# Editing a minibinder against NusA

The starting design was a helical minibinder of 69 residues, modelled with its second and third helices against the probable transcription termination protein NusA from Candidatus Woesearchaeota. Every structure here, and every gain, loss or tie, was computed rather than measured.

Target sequence: MAAKIKLDIETMKCISLFGKITKVTAKDCFKQDKKLIFIVDEGKAGMAVGKKGANIKKLEKLLNKKVKIIEQSDDLIEFVKNVIYPLKAKEISENEGIVTIVPIDNKTRGYLIGREASNLRNYEEVVKRYFDIEELKVSQS

Starting binder: NEEEAAFARIKELQKEMKEATLAGDDKRYDALLAEFFKVAEVVKDNPDMMRETHALLLQVLDLVNAVNQ

Computed backbone of the complex, before any changes:
């Protein structure tokens, strides 16, 4: 967990509730747009989501917010894959602080970027929380 | 000063929550957790103390999950 992560009391309460519902301890929680992002250890996302998404549904009801669960990784490229999940990339690479996502097709490229690049900015914000990168880009497929 | 006294109480509360967890005393645990968050308001603007408060909470939550699984 990066030393630069800031938590407030509200998100710590969310982490406590998350653990109670999912039986997984989230290492981090933060707001992004109108949803809560929970970061869990590698291999824990399935348990956290629950069978048929039951845990997410219960969390969303109790928190009155949309919830996304992202697996942590110490490897930058793997973390980017986790952040954009379920969207798929043909390739993800890093050169001199610029992470480039090669989308699997043009439809995925559109989803990765989003309206006014809003999705791309959101993914970049999450990645920058844990890794010191300059920029996240989406290339042509 | 006030932050230091609050942080000392946070550490005490963390230990008591671990004890309540091991004893299976859910009612006491819930009361201690409520106080933990209340006292944390005193240190909310101190980044170092908040970082440590977060780490203390995670230790308790890991214990709770280990005991209940």
């Amino acid at each position: 967990m990066a030393a630069k992560i800031k938590l407030d009391i509200e998100t710590m309460k969310c982490i406590s509730l998350f653990g109670k519902i999912t039986k997984v301890t989230a290492k981090d929680c933060f707001k992004q747009d109108k949803k809560l992002i929970f970061i869990v250890d590698e291999g824990k996302a399935g348990m956290a989501v629950g069978k048929k998404g039951a845990n997410i549904k219960k969390l969303e009801k109790l928190l009155n917010k949309k919830v996304k669960i992202i697996e942590q990784s110490d490897d930058l490229i793997e973390f980017v894959k986790n952040v954009i999940y379920p969207l798929k990339a043909k390739e993800i690479s890093e050169n001199e602080g610029i992470v480039t996502i090669v989308p699997i097709d043009n439809k995925t490229r559109g989803y990765l970027i989003g309206r006014e690049a809003s999705n791309l900015r959101n993914y970049e914000e999450v990645v920058k929380r844990y890794f010191d990168i300059e920029e996240l880009k989406v290339s042509q497929s | 000063n006030e932050e230091e006294a609050a942080f000392a109480r946070i550490k005490e509360l963390q230990k008591e929550m671990k004890e309540a967890t091991l004893a299976g005393d859910d009612k006491r645990y819930d009361a201690l957790l409520a106080e933990f968050f209340k006292v944390a308001e005193v240190v909310k603007d101190n980044p170092d103390m908040m970082r440590e408060t977060h780490a203390l909470l995670l230790q308790v939550l890991d214990l709770v999950n280990a005991v209940n699984q």

The binder's F37, A40, E41, M50, T53, H54, L57 and L61 covered a largely nonpolar target surface running from L7 to S16. Further along helix 3, D62, N65 and Q69 made polar contacts with the target's K23, T25 and K27.

## L58I

Introducing L58I raised the predicted affinity. The leucine on helix 3 had only grazed the target's I15, T25, A26 and K27, whereas isoleucine rested against T25 and K27. Branching nearer the backbone probably put its bulk where those residues could reach it. This variant became the current lead.

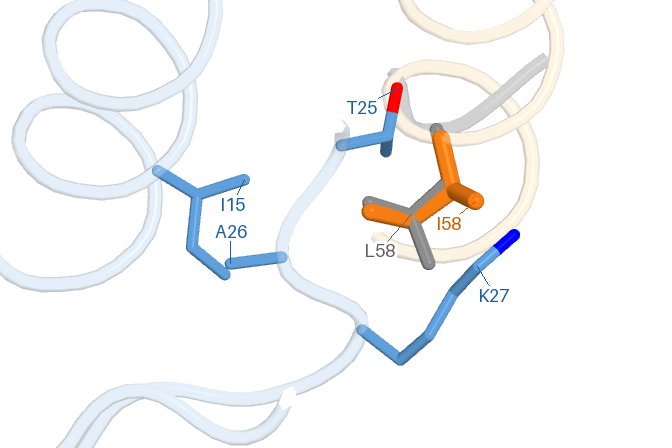
L58I near the target's I15, T25, A26 and K27, with the old side chain gray, the new one orange and target residues blue. Only one of the repeated predictions is pictured each time, with dashes for its possible hydrogen bonds; the text counts only contacts that most of the models share.

## L33E

In the L33E variant, predicted recognition of the target was better. Leucine on helix 2 had hardly reached the target's S16. Glutamate hydrogen-bonded to it and formed a salt bridge with the target's K20, which also paired with the binder's D30. A polar side chain seemed to suit these polar neighbours, and the edit was carried forward.

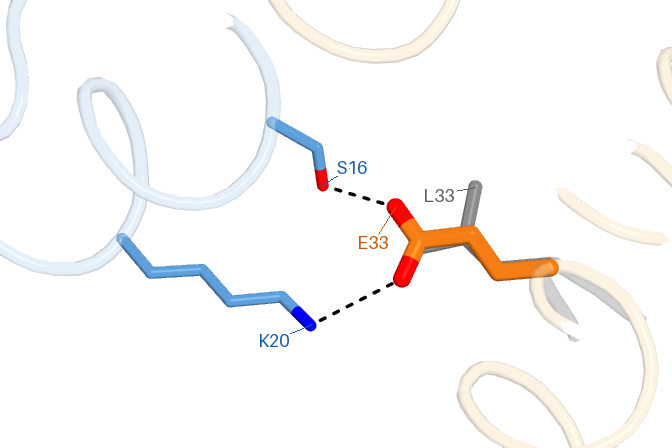
L33E beside the target's S16 and K20.

## M50R

In this binder, M50R sharply reduced predicted binding. Methionine on helix 3 had lain against the target's D8, I9 and M12. Arginine offered only a hydrogen bond to the target's L7 backbone, and the binder's H54 lost contact with M12. This greasy patch probably accommodated a charged group poorly. The edit was dropped.

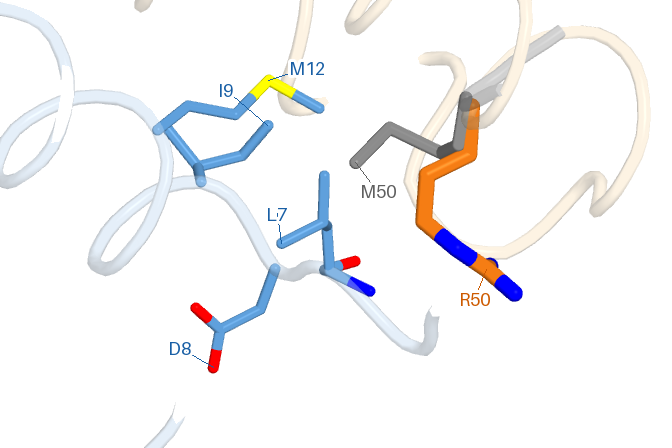
M50R with the target's L7, D8, I9 and M12.

## E33R

Following E33R, the modelled complex was far less stable. Arginine still hydrogen-bonded to the target's S16, but it replaced the salt bridge with a positive charge close to K20, and the binder's F37 lost contact with the target's I9. Repulsion was the likely cause, and glutamate stayed.

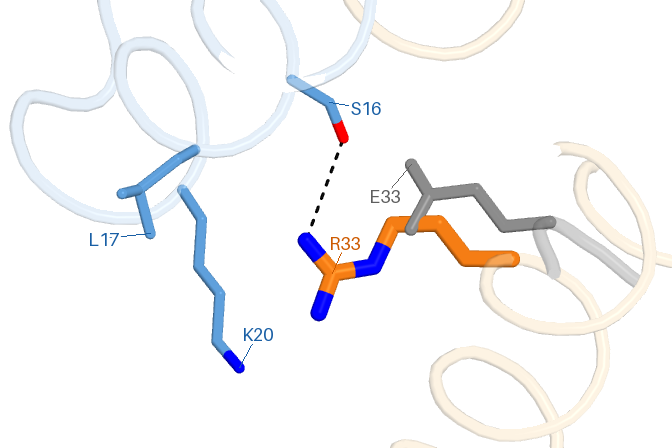
E33R near the target's S16, L17 and K20.

## A40V/K44E/L57I

Introducing A40V/K44E/L57I lowered the predicted affinity. Valine on helix 2 kept alanine's contact with the target's I9, and the loop glutamate sat against I9 more fully than lysine had. On helix 3, however, isoleucine lost leucine's hold on the target's M12. That loss was a plausible cause, though the edits were not separated. None was kept.

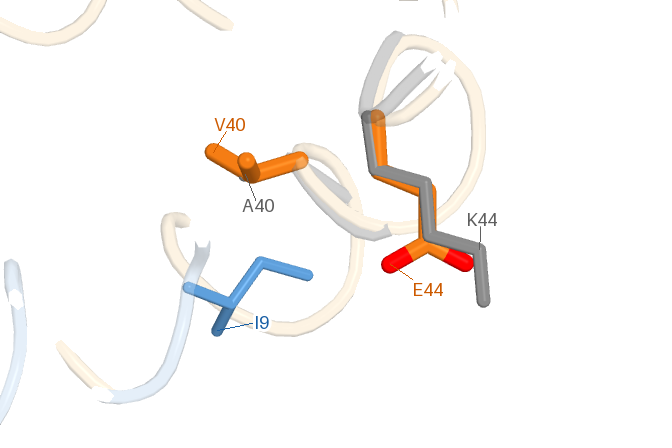
A40V and K44E around the target's I9.

## N65T

In the N65T variant, predicted recognition was intact. Threonine preserved asparagine's hydrogen bond to the target's T25 but gave up the contact with K23, so a smaller polar group apparently sufficed at this end of helix 3. The current lead was unchanged.

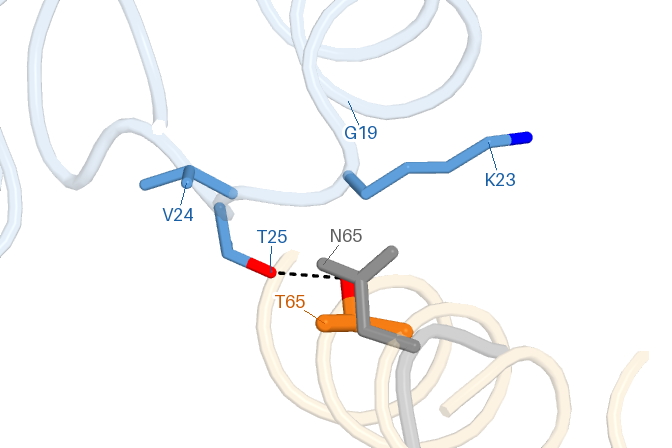
N65T beside the target's G19, K23, V24 and T25.

## L61F

In this binder, L61F reduced predicted binding. Both side chains sat against the target's I15 and S16, so the contacts did not explain the drop. A larger, rigid ring may have fitted less comfortably between the helices. Leucine was retained.

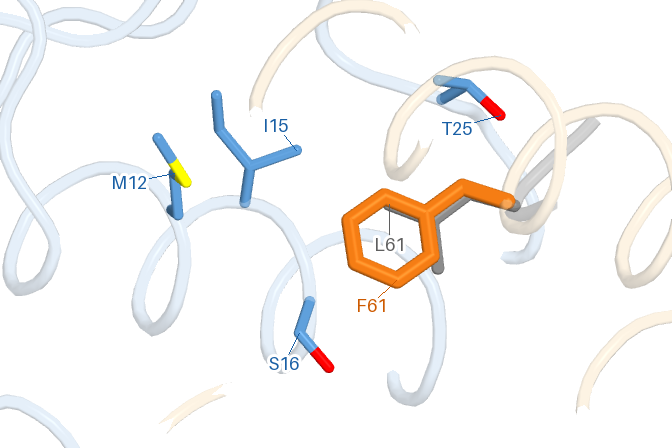
L61F with the target's M12, I15, S16 and T25.

## F37T/M50S/R51P

Following F37T/M50S/R51P, the predicted complex was far less stable, and the binder could not be placed reliably. F37 and M50 had both covered the target's I9 and M12, while R51 had only brushed L7. Small polar replacements presumably left that surface uncovered, and proline may have distorted helix 3. The blame could not be apportioned, and the variant was discarded.

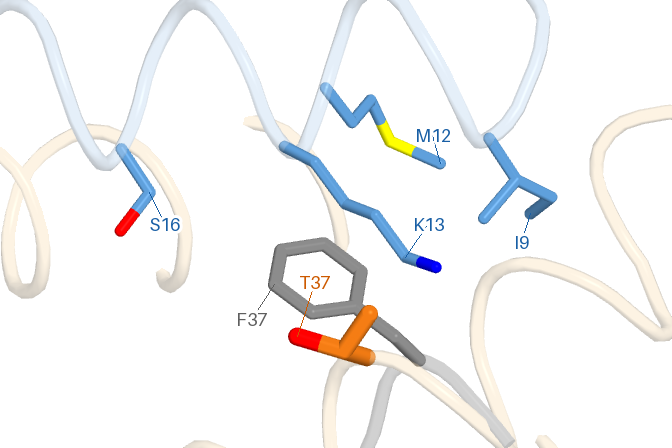
F37T laid onto the earlier design's pose, with the target's I9, M12, K13 and S16.

## R51W

Introducing R51W left the predicted affinity about the same. Arginine had skimmed the target's L7, and tryptophan made only glancing contact with A2, A3 and L7. The ring seemed to find no pocket at this edge of the interface, and it was not adopted.

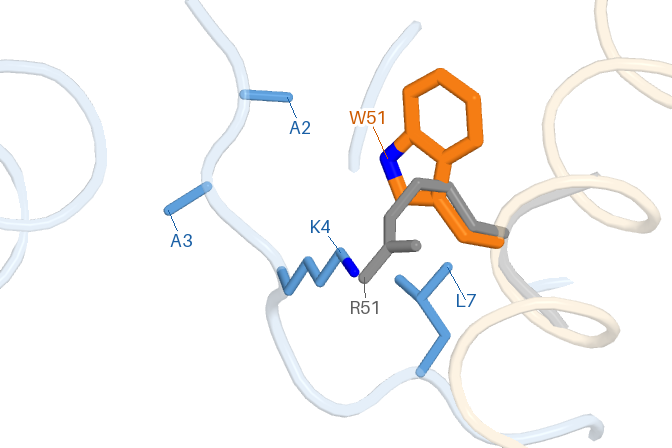
R51W near the target's A2, A3, K4 and L7.

## P47Q/T53I/N65Q

In the P47Q/T53I/N65Q variant, predicted recognition was better. Proline had made no lasting contact, whereas Q47 lay against the target's K6 and hydrogen-bonded to the L7 backbone. I53 kept threonine's contact with the target's M12, now with a wholly nonpolar side chain.

Q65 traded the hydrogen bond to the target's T25 for one to the G19 backbone and rested against K23 and V24. The binder's R51 also settled onto the target's L7. Longer polar reach and a greasier centre might each have helped, and the edits entered the current lead together.

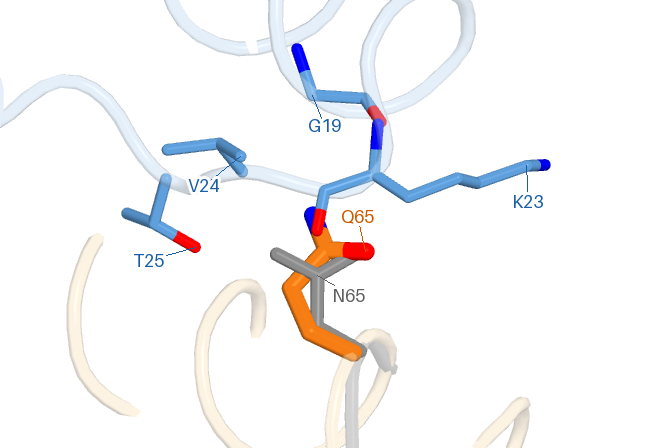
N65Q with the target's G19, K23, V24 and T25.

## D62G

In this binder, D62G reduced predicted binding. Aspartate had nestled against the target's T25, hydrogen-bonded to it and paired with K27, while glycine scarcely reached T25. The binder's I58 also lost K27, and its L61 backbone lost a hydrogen bond to T25. Aspartate probably anchored this whole network, and glycine may also have loosened the helix. D62 stayed.

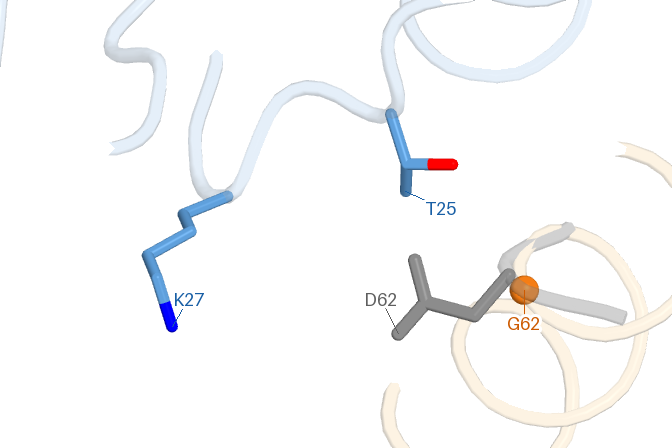
D62G opposite the target's T25 and K27.

## E41L

Following E41L, the modelled complex was about equally stable. Leucine on helix 2 leaned on the target's I9 just as glutamate had, suggesting that the contact needed side-chain carbon rather than charge. The edit was not carried forward.

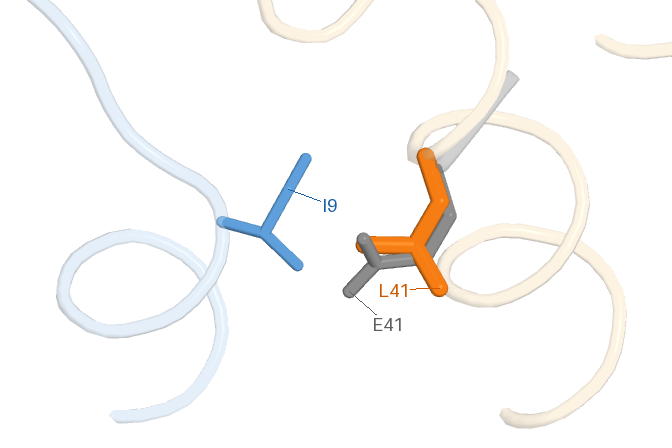
E41L beside the target's I9.

## F37Y/K38I/M50I

Introducing F37Y/K38I/M50I lowered the predicted affinity. Tyrosine kept the target's I9, M12 and K13 but lost S16, I50 lost the target's D8, and neither residue at binder position 38 made lasting contact. The binder's D30, R51 and H54 also lost links to the target's K20, L7 and K27 backbone, respectively. Small changes of shape at the centre may have spread outward, but no edit was isolated. The current lead stood.

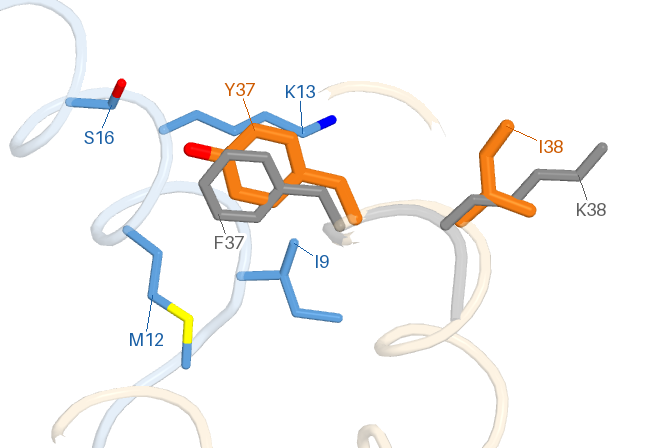
F37Y and K38I with the target's I9, M12, K13 and S16.

## D30N

In the D30N variant, predicted recognition was intact. Asparagine on helix 2 reduced the salt bridge with the target's K20 to a faint contact. That pairing was apparently dispensable, perhaps because the binder's E33 also served K20. The edit was not adopted.

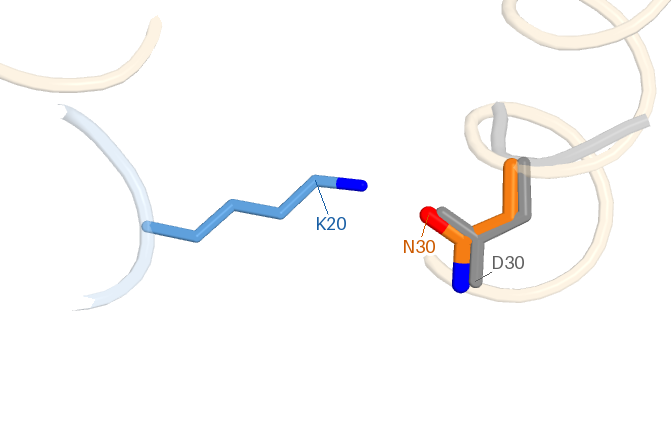
D30N near the target's K20.

## M50L/L57F/Q69A

In this binder, M50L/L57F/Q69A hardly altered predicted binding. L50 kept only the target's L7, giving up D8, I9 and M12. F57 held the target's M12 and added S16, which the binder's F37 and L61 relinquished, and A69 lost a marginal contact with the target's K23. The ring may have compensated for the lost packing, but the current lead remained as it was.

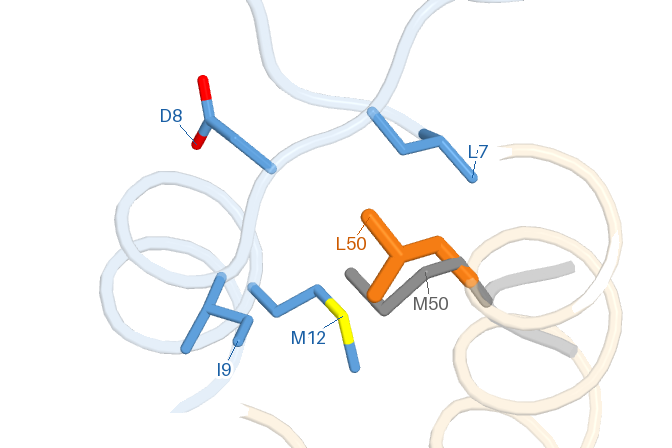
M50L with the target's L7, D8, I9 and M12.

## E33Q

Following E33Q, the predicted complex was about equally stable. Glutamine kept the hydrogen bond to the target's S16, although the salt bridges from binder positions 30 and 33 to K20 vanished. Taken with leucine and arginine, this suggested that the position favoured a hydrogen-bonding group without positive charge, with negative charge optional. Glutamate was retained.

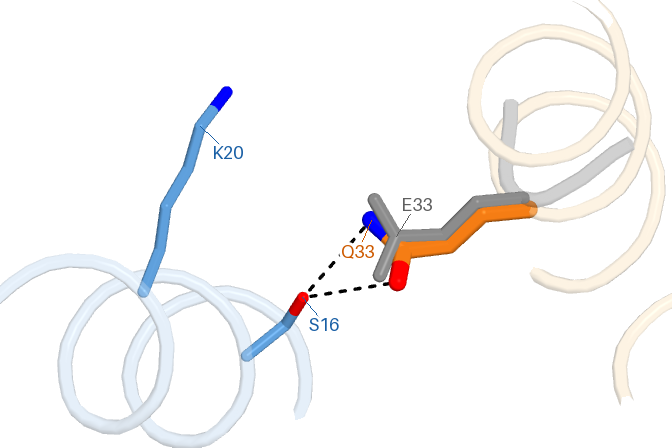
E33Q beside the target's S16 and K20.

## Q47D

Introducing Q47D kept the predicted affinity about level. The shorter aspartate only brushed the target's K6 and lost the hydrogen bond to the L7 backbone, while the binder's M50 also let go of L7. These contacts apparently contributed little, so they were unlikely to explain the gain from P47Q/T53I/N65Q alone. Glutamine stayed.

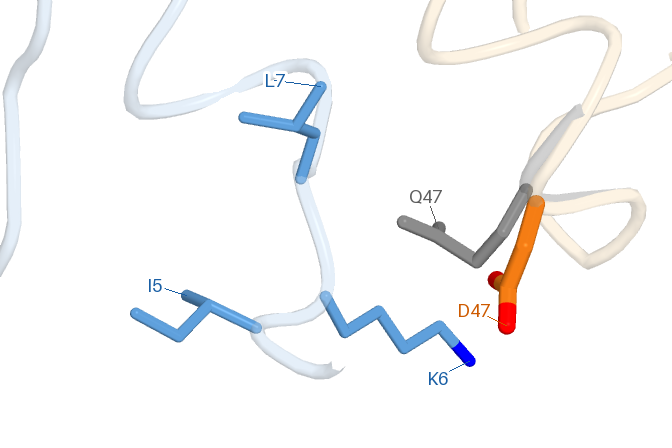
Q47D near the target's I5, K6 and L7.

## R51E/H54Q/Q65D

In the R51E/H54Q/Q65D variant, predicted recognition was far poorer, and the binder took a different pose. E51 left the target's L7 and lay near the like-charged E10. Histidine had contacted the target's L7, M12 and K27 backbone, but Q54 instead met its L17 and L62, hydrogen-bonding to the L62 backbone. D65 exchanged glutamine's contacts for a salt bridge with the target's K23. Repulsion and the missing histidine could both have contributed, and the variant was set aside.

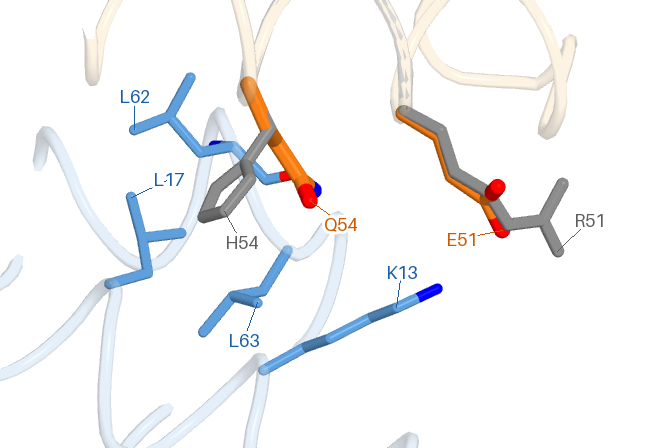
H54Q and R51E, with the old binder laid onto the new pose, near the target's K13, L17, L62 and L63.

## The resulting design

The best design carried L33E/P47Q/T53I/L58I/N65Q. Its predicted binding was far better than that of the start, and its interface was modelled with confidence.

Final binder: NEEEAAFARIKELQKEMKEATLAGDDKRYDALEAEFFKVAEVVKDNQDMMREIHALLIQVLDLVQAVNQ

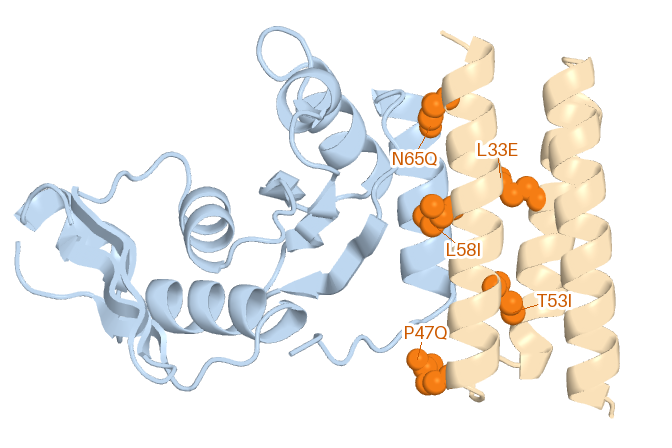
The final complex, with the target pale blue, the binder pale orange and side chains differing from the start as orange spheres.

## What the target wants

The predictions favoured well-fitted, mostly nonpolar cover over the target's L7, I9, M12 and I15, supplied by the binder's F37, M50, I53, H54, L57 and L61. Beside the target's T25 and K27, they favoured a branched isoleucine at binder position 58 and aspartate at 62. Position 33 did best with glutamate or glutamine facing the target's S16 and K20, and neutral polar residues served at 65. Binder positions 30, 41, 47 and 51 each tolerated a substitution.

The predictions argued against arginine at 33 or 50, phenylalanine at 61 and glycine at 62. Less certainly, because the edits came in groups, they also argued against small polar residues at 37 and 50, proline or glutamate at 51, isoleucine at 57 and replacing H54.